# Substitutions in a minibinder against ribosomal protein bL9

A lone tyrosine was the only aromatic residue in the site studied on large ribosomal subunit protein bL9 from Desulfurellales. The site also took in a helical stretch of basic and aliphatic side chains, and a patch of loops and strands mixing leucines with acidic residues. Every statement about binding here rests on computation, with neither the structures nor the outcomes measured experimentally.

Target sequence: MRVVLLEDIENLGLAGDVLDVKDGYARNFLFPRKLALKATKENVKLIEEKRNSIIKRAQKRLQLEQAKKEQLDGLTIELKAKAGEGGKLFGSIGTNDIYTALKEKQIDIDKKSIRLEDPIKQIGEYEVTIALYRDIKANIKVIVRSLDEN

Starting binder, 72 residues: SELDELLELLKIFANILSKEAGLNDEDLREVYRRTRERVIQAVKDGKMAPGDEEYGYLILLFAVAEVKKEKQ

Backbone model:
């Protein structure tokens, strides 16, 4: 009987192997323990369909995240806040403020994607990383200016 | 658990992809070992959901490519 293994089995094979085994071994040991499936056309096709579905979804997601990276990379956003002499902010600029500014530009990202280790407490220019999907990252420039300059 | 189910699925796909890449049984085990370790660590670090099949499959593809390159 041909079977596809669902687990590694010592002295038999690895998960995903298609093997011939004795019928009694399959029926009395492998199938009851969910260690293998009968390698029917239906079962082999279901495994391949699952793989193809995952590939399609992964490709679609990567395309969407790469497009978002292209939209974000090199983007400059400007935030104004109250600052004292020497340019120290009375408060701080955090991930919420950056998220809001991006949303105003119709760029919708997860707030958790914004990598800001410490709140911004000084006027100036900052490079902020947006961690999208997997290793896809974008870098934006955040310009913090004094509200009083105008 | 969703993580256990994902790891079982990735084990099956590790075998399929490693054989398509022409890797032997030892390299196949190494592909899965790396994939399993990285998936578990990514879930632990909050970088992926326990059932993220897309991310898991991409980790597997990268592991296959790595092991194949090392066998040159």

In the starting model, binder helix 1 reached from the target's patch around Ala15 and Asp17 to its helical Lys50 and Arg51. Helix 2 touched target Leu14, while helix 3 lay along the target helix and met Tyr133 and Arg134. Each mutant was made from the current lead and compared with it, beginning with this design.

## Y57I

Y57I, in helix 3, came out far behind in the prediction. Binder Tyr57 had hydrogen-bonded to target Arg51 and packed against Arg51, Ile54 and Ile55. Isoleucine lacks the hydroxyl and the reach, which may have mattered, but the mutant could not be placed reliably on the target.

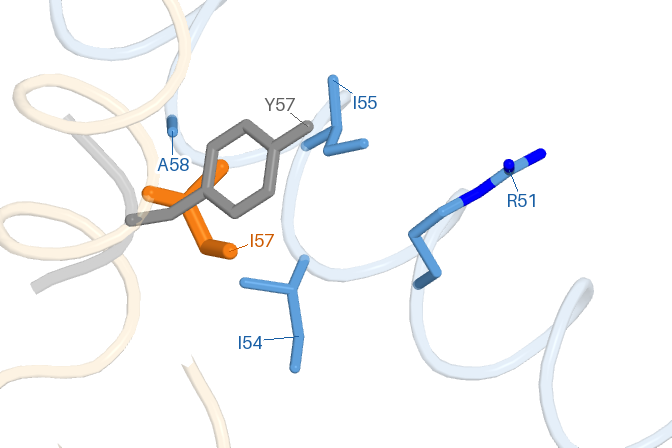
Y57I, with the old side chain in gray, the new one in orange and target Arg51, Ile54, Ile55 and Ala58 in blue. In every panel, a dashed line is a polar contact in that particular model; the text goes by what most predictions agree on, which may be fewer bonds.

## N15Y/E53Y

The prediction put N15Y/E53Y far behind the current lead. In helix 1, Asn15 had hydrogen-bonded to the target's Ala15 backbone and Asp17; in helix 3, Glu53 had formed salt bridges with target Lys50 and Arg57. Bulky, neutral rings could have disrupted either anchor. No dependable complex emerged, and the two effects could not be separated.

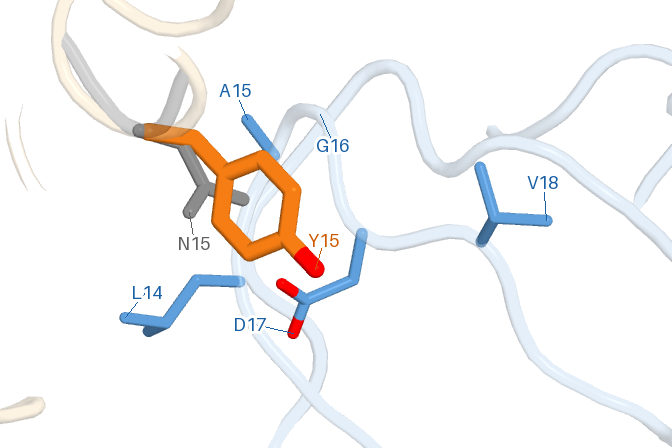
N15Y, with the mutant laid onto the earlier design's pose, beside target Leu14, Ala15, Gly16 and Asp17.

## I12Y

With I12Y, the binder fell far behind in the prediction. Ile12, in helix 1, had rested against target Leu6. The mutant's position was uncertain, so it remained an inference that a long, polar-tipped ring fitted this aliphatic spot poorly.

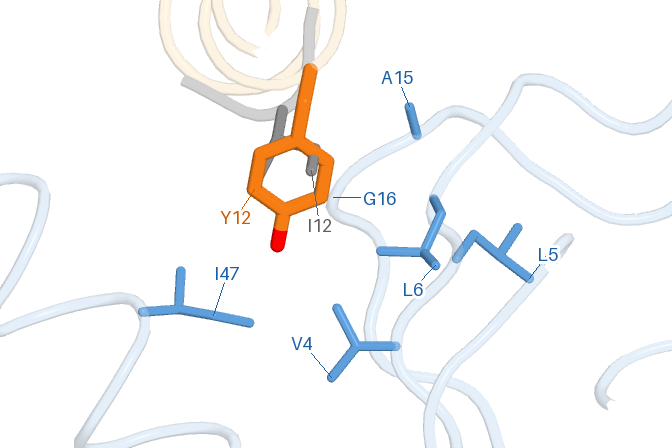
I12Y among target Leu5, Leu6, Ala15 and Ile47.

## K11A

K11A came out behind in the prediction. Lys11 of helix 1 had paired with target Asp8 and leaned on target Ala15. Alanine offers neither the charge nor the long stem, a plausible cost, although the resulting model was too uncertain to show it.

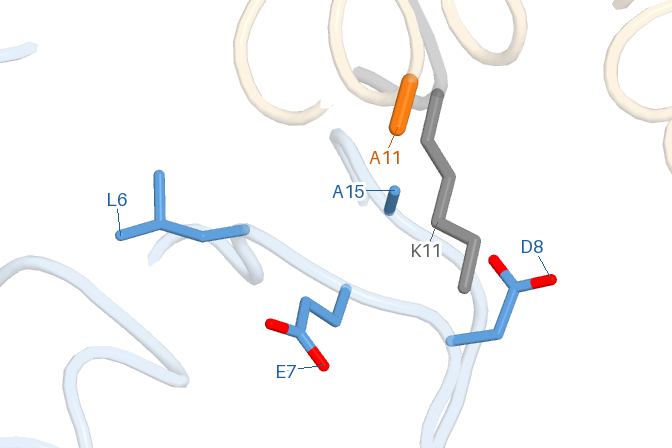
K11A near target Leu6, Glu7, Asp8 and Ala15.

## F13Y

Adding a hydroxyl through F13Y left the mutant behind in the prediction. Phe13, in helix 1, had lain against target Lys50, Arg51 and Ile54. Lysine and arginine stems provide a nonpolar surface where burying a hydroxyl may have been costly, but no trustworthy pose was available to check.

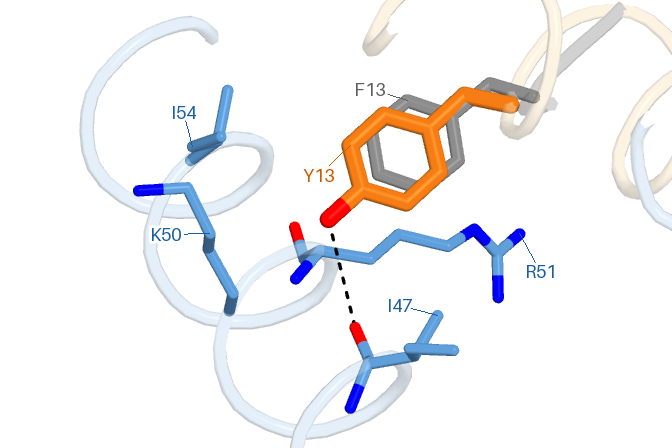
F13Y beside target Ile47, Lys50, Arg51 and Ile54.

## L58V

L58V, in helix 3, finished behind the current lead in the prediction. Binder Leu58 had nestled among target Ala58, Leu62, Tyr133 and Arg134. The shorter valine perhaps could not span that hollow; its contacts were left unresolved.

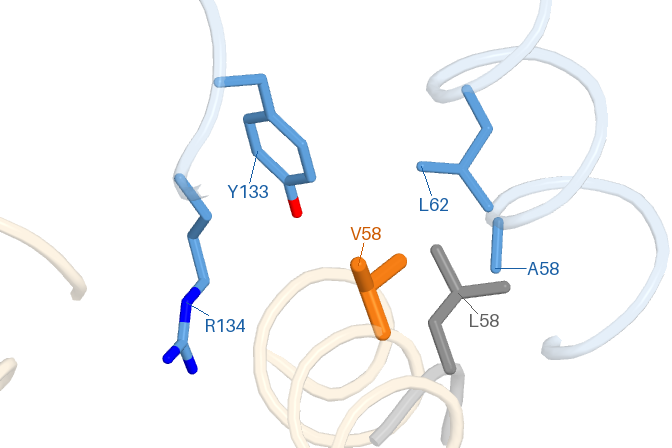
L58V with target Ala58, Leu62, Tyr133 and Arg134.

## F13L

The prediction placed F13L behind as well. No reliable arrangement showed whether leucine kept the ring's contacts with target Lys50, Arg51 and Ile54. Together with F13Y, this suggested that binder position 13 preferred a side chain both broad and wholly nonpolar.

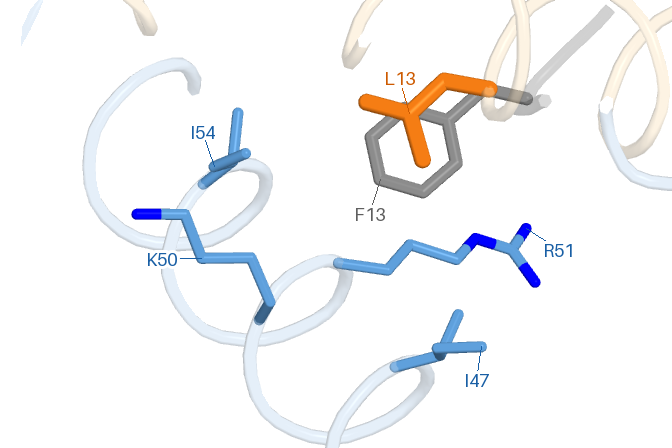
F13L beside target Ile47, Lys50, Arg51 and Ile54.

## D25N/Y55R

D25N/Y55R came out about level in the prediction and was not kept. In helix 2, Asn25 touched target Leu14 as aspartate had. In helix 3, Arg55 stayed against target Tyr133, but lost the tyrosine's backbone hydrogen bond to it and its packing on Arg134, and brought positive charge near target Arg61. Binder Ile12 also left target Leu6, and binder Leu58 left target Leu62. The contacts did not explain why these losses were tolerated.

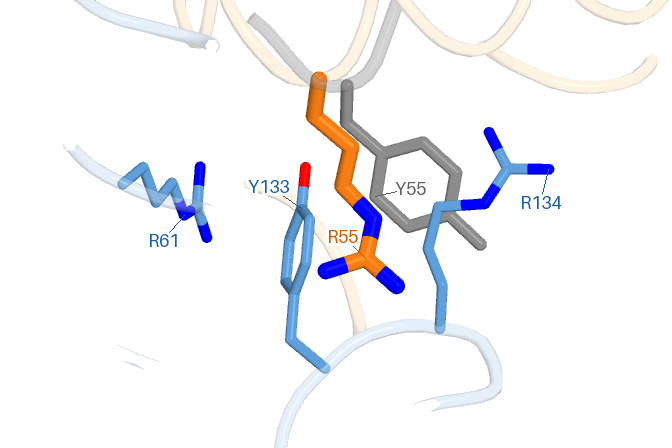
Y55R near target Arg61, Tyr133 and Arg134.

## F62E

F62E came out ahead in the prediction and became the current lead. Phe62, in helix 3, had made no lasting contact with the target, whereas glutamate formed a salt bridge with target Arg134. That pairing apparently outweighed the loss of the bridge from binder Asp52 to target Arg61 and of the backbone hydrogen bond between binder Tyr55 and target Tyr133.

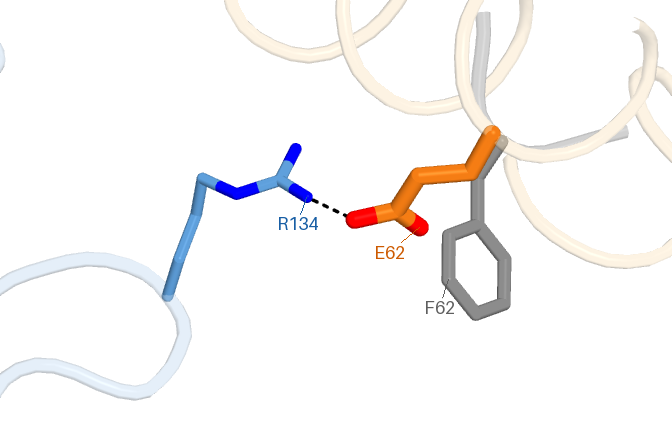
F62E with target Arg134.

## K68L

K68L, late in helix 3, dropped behind the F62E lead in the prediction. Neither lysine nor leucine engaged the target persistently, so the interface offered no explanation.

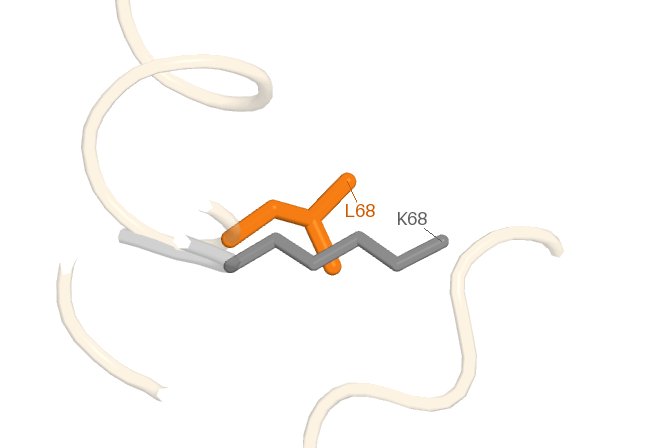
K68L, with no target residue close enough to draw.

## L17N/Y57I

The pair L17N/Y57I moved ahead in the prediction and was carried forward with F62E. In helix 1, Leu17 had only grazed target Arg51; Asn17 hydrogen-bonded to it, and binder Ile16 now packed against it too. Binder Ile57 kept the tyrosine's contacts with target Ile54 and Ile55.

Y57I alone had fared much worse in the starting design, where Tyr57 bonded to target Arg51. That bond was already absent in the F62E lead, so the ring may have become dispensable, or Asn17 may have compensated. Neither substitution could be credited separately.

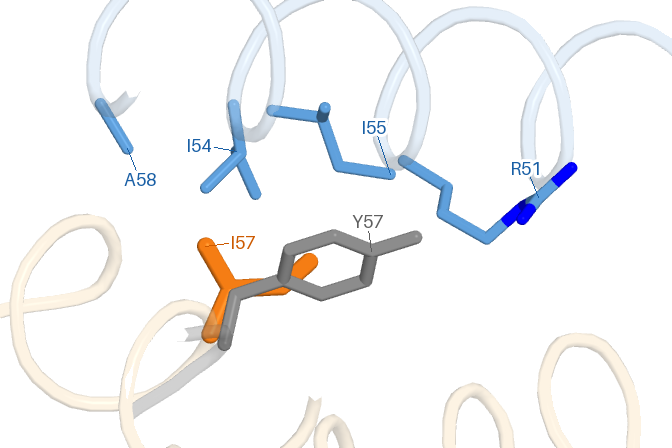
Y57I beside target Arg51, Ile54, Ile55 and Ala58.

## K68L on L17N/Y57I/F62E

This time K68L ran roughly even with the current lead in the prediction and was not retained. Binder position 68 again had no stable partner, though binder Glu53 lost its salt bridge to target Arg57. The contacts left the difference from the earlier K68L result unexplained.

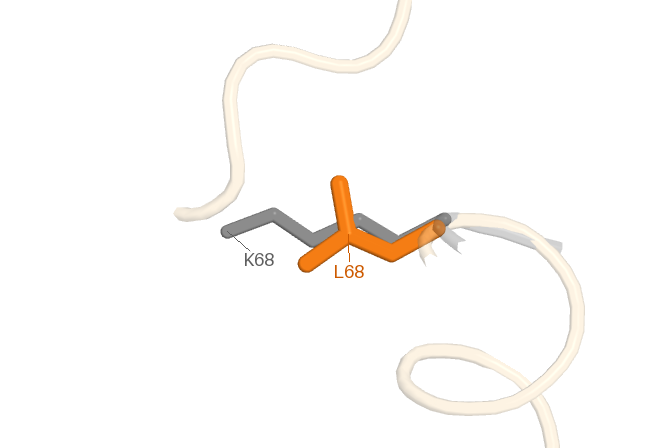
K68L, with no target residue within drawing distance.

## L28F

L28F, in helix 2, made little difference to the prediction, and the current lead stood. Phenylalanine met target Leu14 as leucine had, while binder Leu9 lost touch with target Lys50. The extra bulk found no new partner.

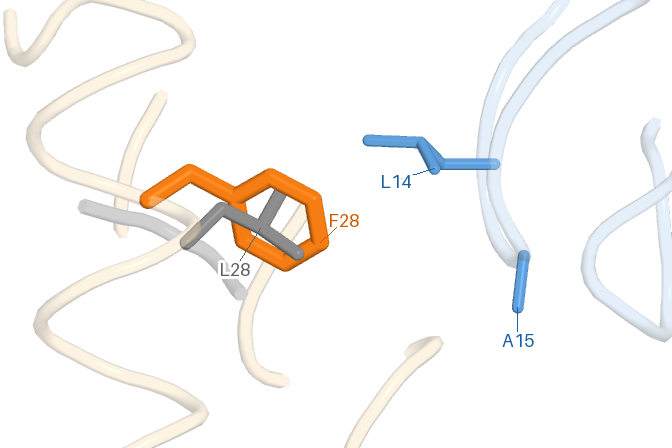
L28F near target Leu14 and Ala15.

## L58I

The prediction had L58I about tied with the current lead, so leucine stayed. Isoleucine preserved the packing against target Ala58, Leu62, Tyr133 and Arg134. Set beside L58V, this suggested that size mattered more here than branching, although the backgrounds differed.

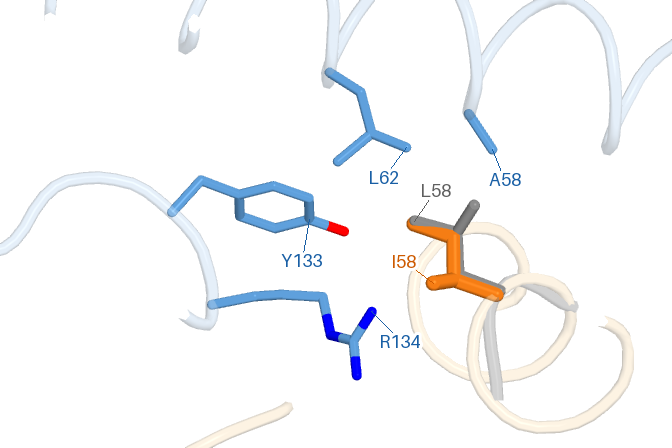
L58I among target Ala58, Leu62, Tyr133 and Arg134.

## D25H

D25H ended essentially level in the prediction and was set aside. Binder His25 lay against target Leu14, as aspartate and asparagine had, implying that this contact demanded no particular charge.

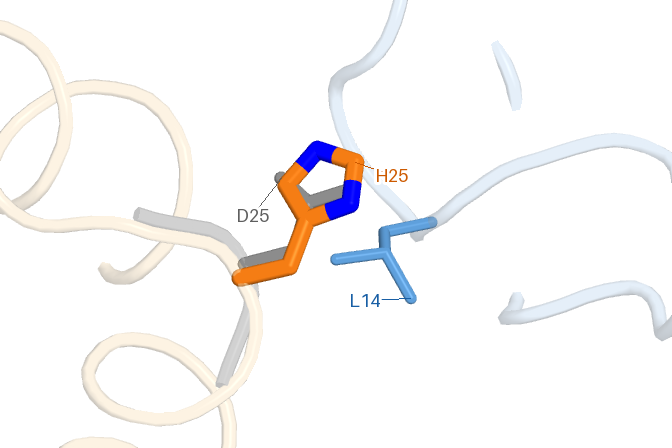
D25H with target Leu14.

## N15Y

On its own, N15Y came out behind in the prediction. Tyrosine rested on target Gly16 and Asp17 but lost the asparagine's hydrogen bonds to the Ala15 backbone and Asp17. Binder Leu61 gained contact with target Ile55, while binder Leu9, Lys19 and Leu28 parted from target Lys50, Asp17 and Leu14, respectively. A compact amide seemed better suited to these polar groups than a large ring.

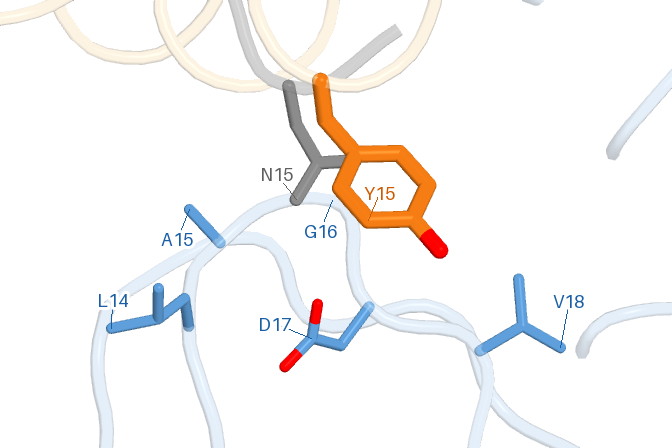
N15Y beside target Leu14, Ala15, Gly16 and Asp17.

## L28A

Trimming helix 2 with L28A put the mutant ahead in the prediction, making it the current lead. Alanine only brushed target Leu14, against which leucine had packed. Binder Asn15 shifted its packing from target Ala15 to Leu14, and binder Lys11 switched its salt bridge from target Asp8 to Glu7. Less favorably, binder Phe13 left target Ile54, and binder Asp25 approached the like-charged target Asp17. The smaller residue may have let helix 1 resettle, but these mixed changes did not clearly explain the gain.

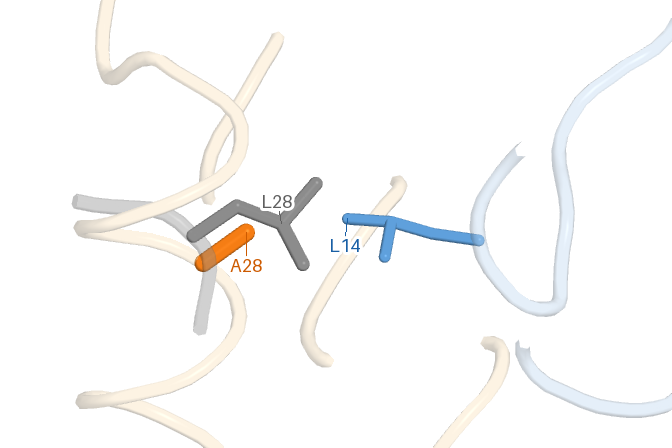
L28A with target Leu14.

## The resulting design

The best design overall carried L17N/L28A/Y57I/F62E. It came out far ahead of the start in the prediction, with a confidently modelled interface.

Final sequence: SELDELLELLKIFANINSKEAGLNDEDAREVYRRTRERVIQAVKDGKMAPGDEEYGILILLEAVAEVKKEKQ

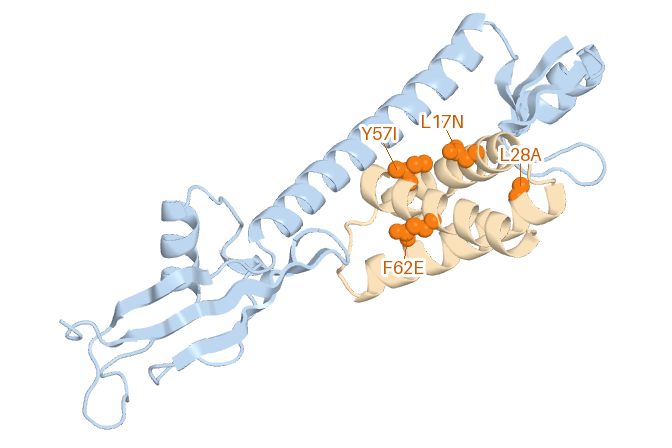
The whole final complex, with the target pale blue, the binder pale orange and the side chains of L17N/L28A/Y57I/F62E as orange spheres.

## What the target wanted from a binder

At the target's loop and strand patch, the predictions favored binder Lys11 near the acidic residues, an aliphatic Ile12 against target Leu6, and the small amide of Asn15 bonding to target Ala15 and Asp17. Binder Lys19 also paired with that aspartate. Near target Leu14, alanine was preferred at binder position 28, while position 25 accepted several polar side chains.

Along the target helix, they favored nonpolar packing bordered by polar partners. Binder Phe13 covered target Lys50 and Arg51, and binder Asn17 and Ile57, successful as a pair, met target Arg51 and Ile54/Ile55, respectively. Binder Glu20, Glu53 and Glu54 matched the helix's positive charges. Around target Tyr133 and Arg134, the preferred binder had a leucine-sized side chain at 58 and glutamate at 62.

The predictions argued against tyrosine at binder positions 12, 13 and 15, against smaller side chains at 11, 13 and 58, and against removing Tyr57 while it was hydrogen-bonded to target Arg51.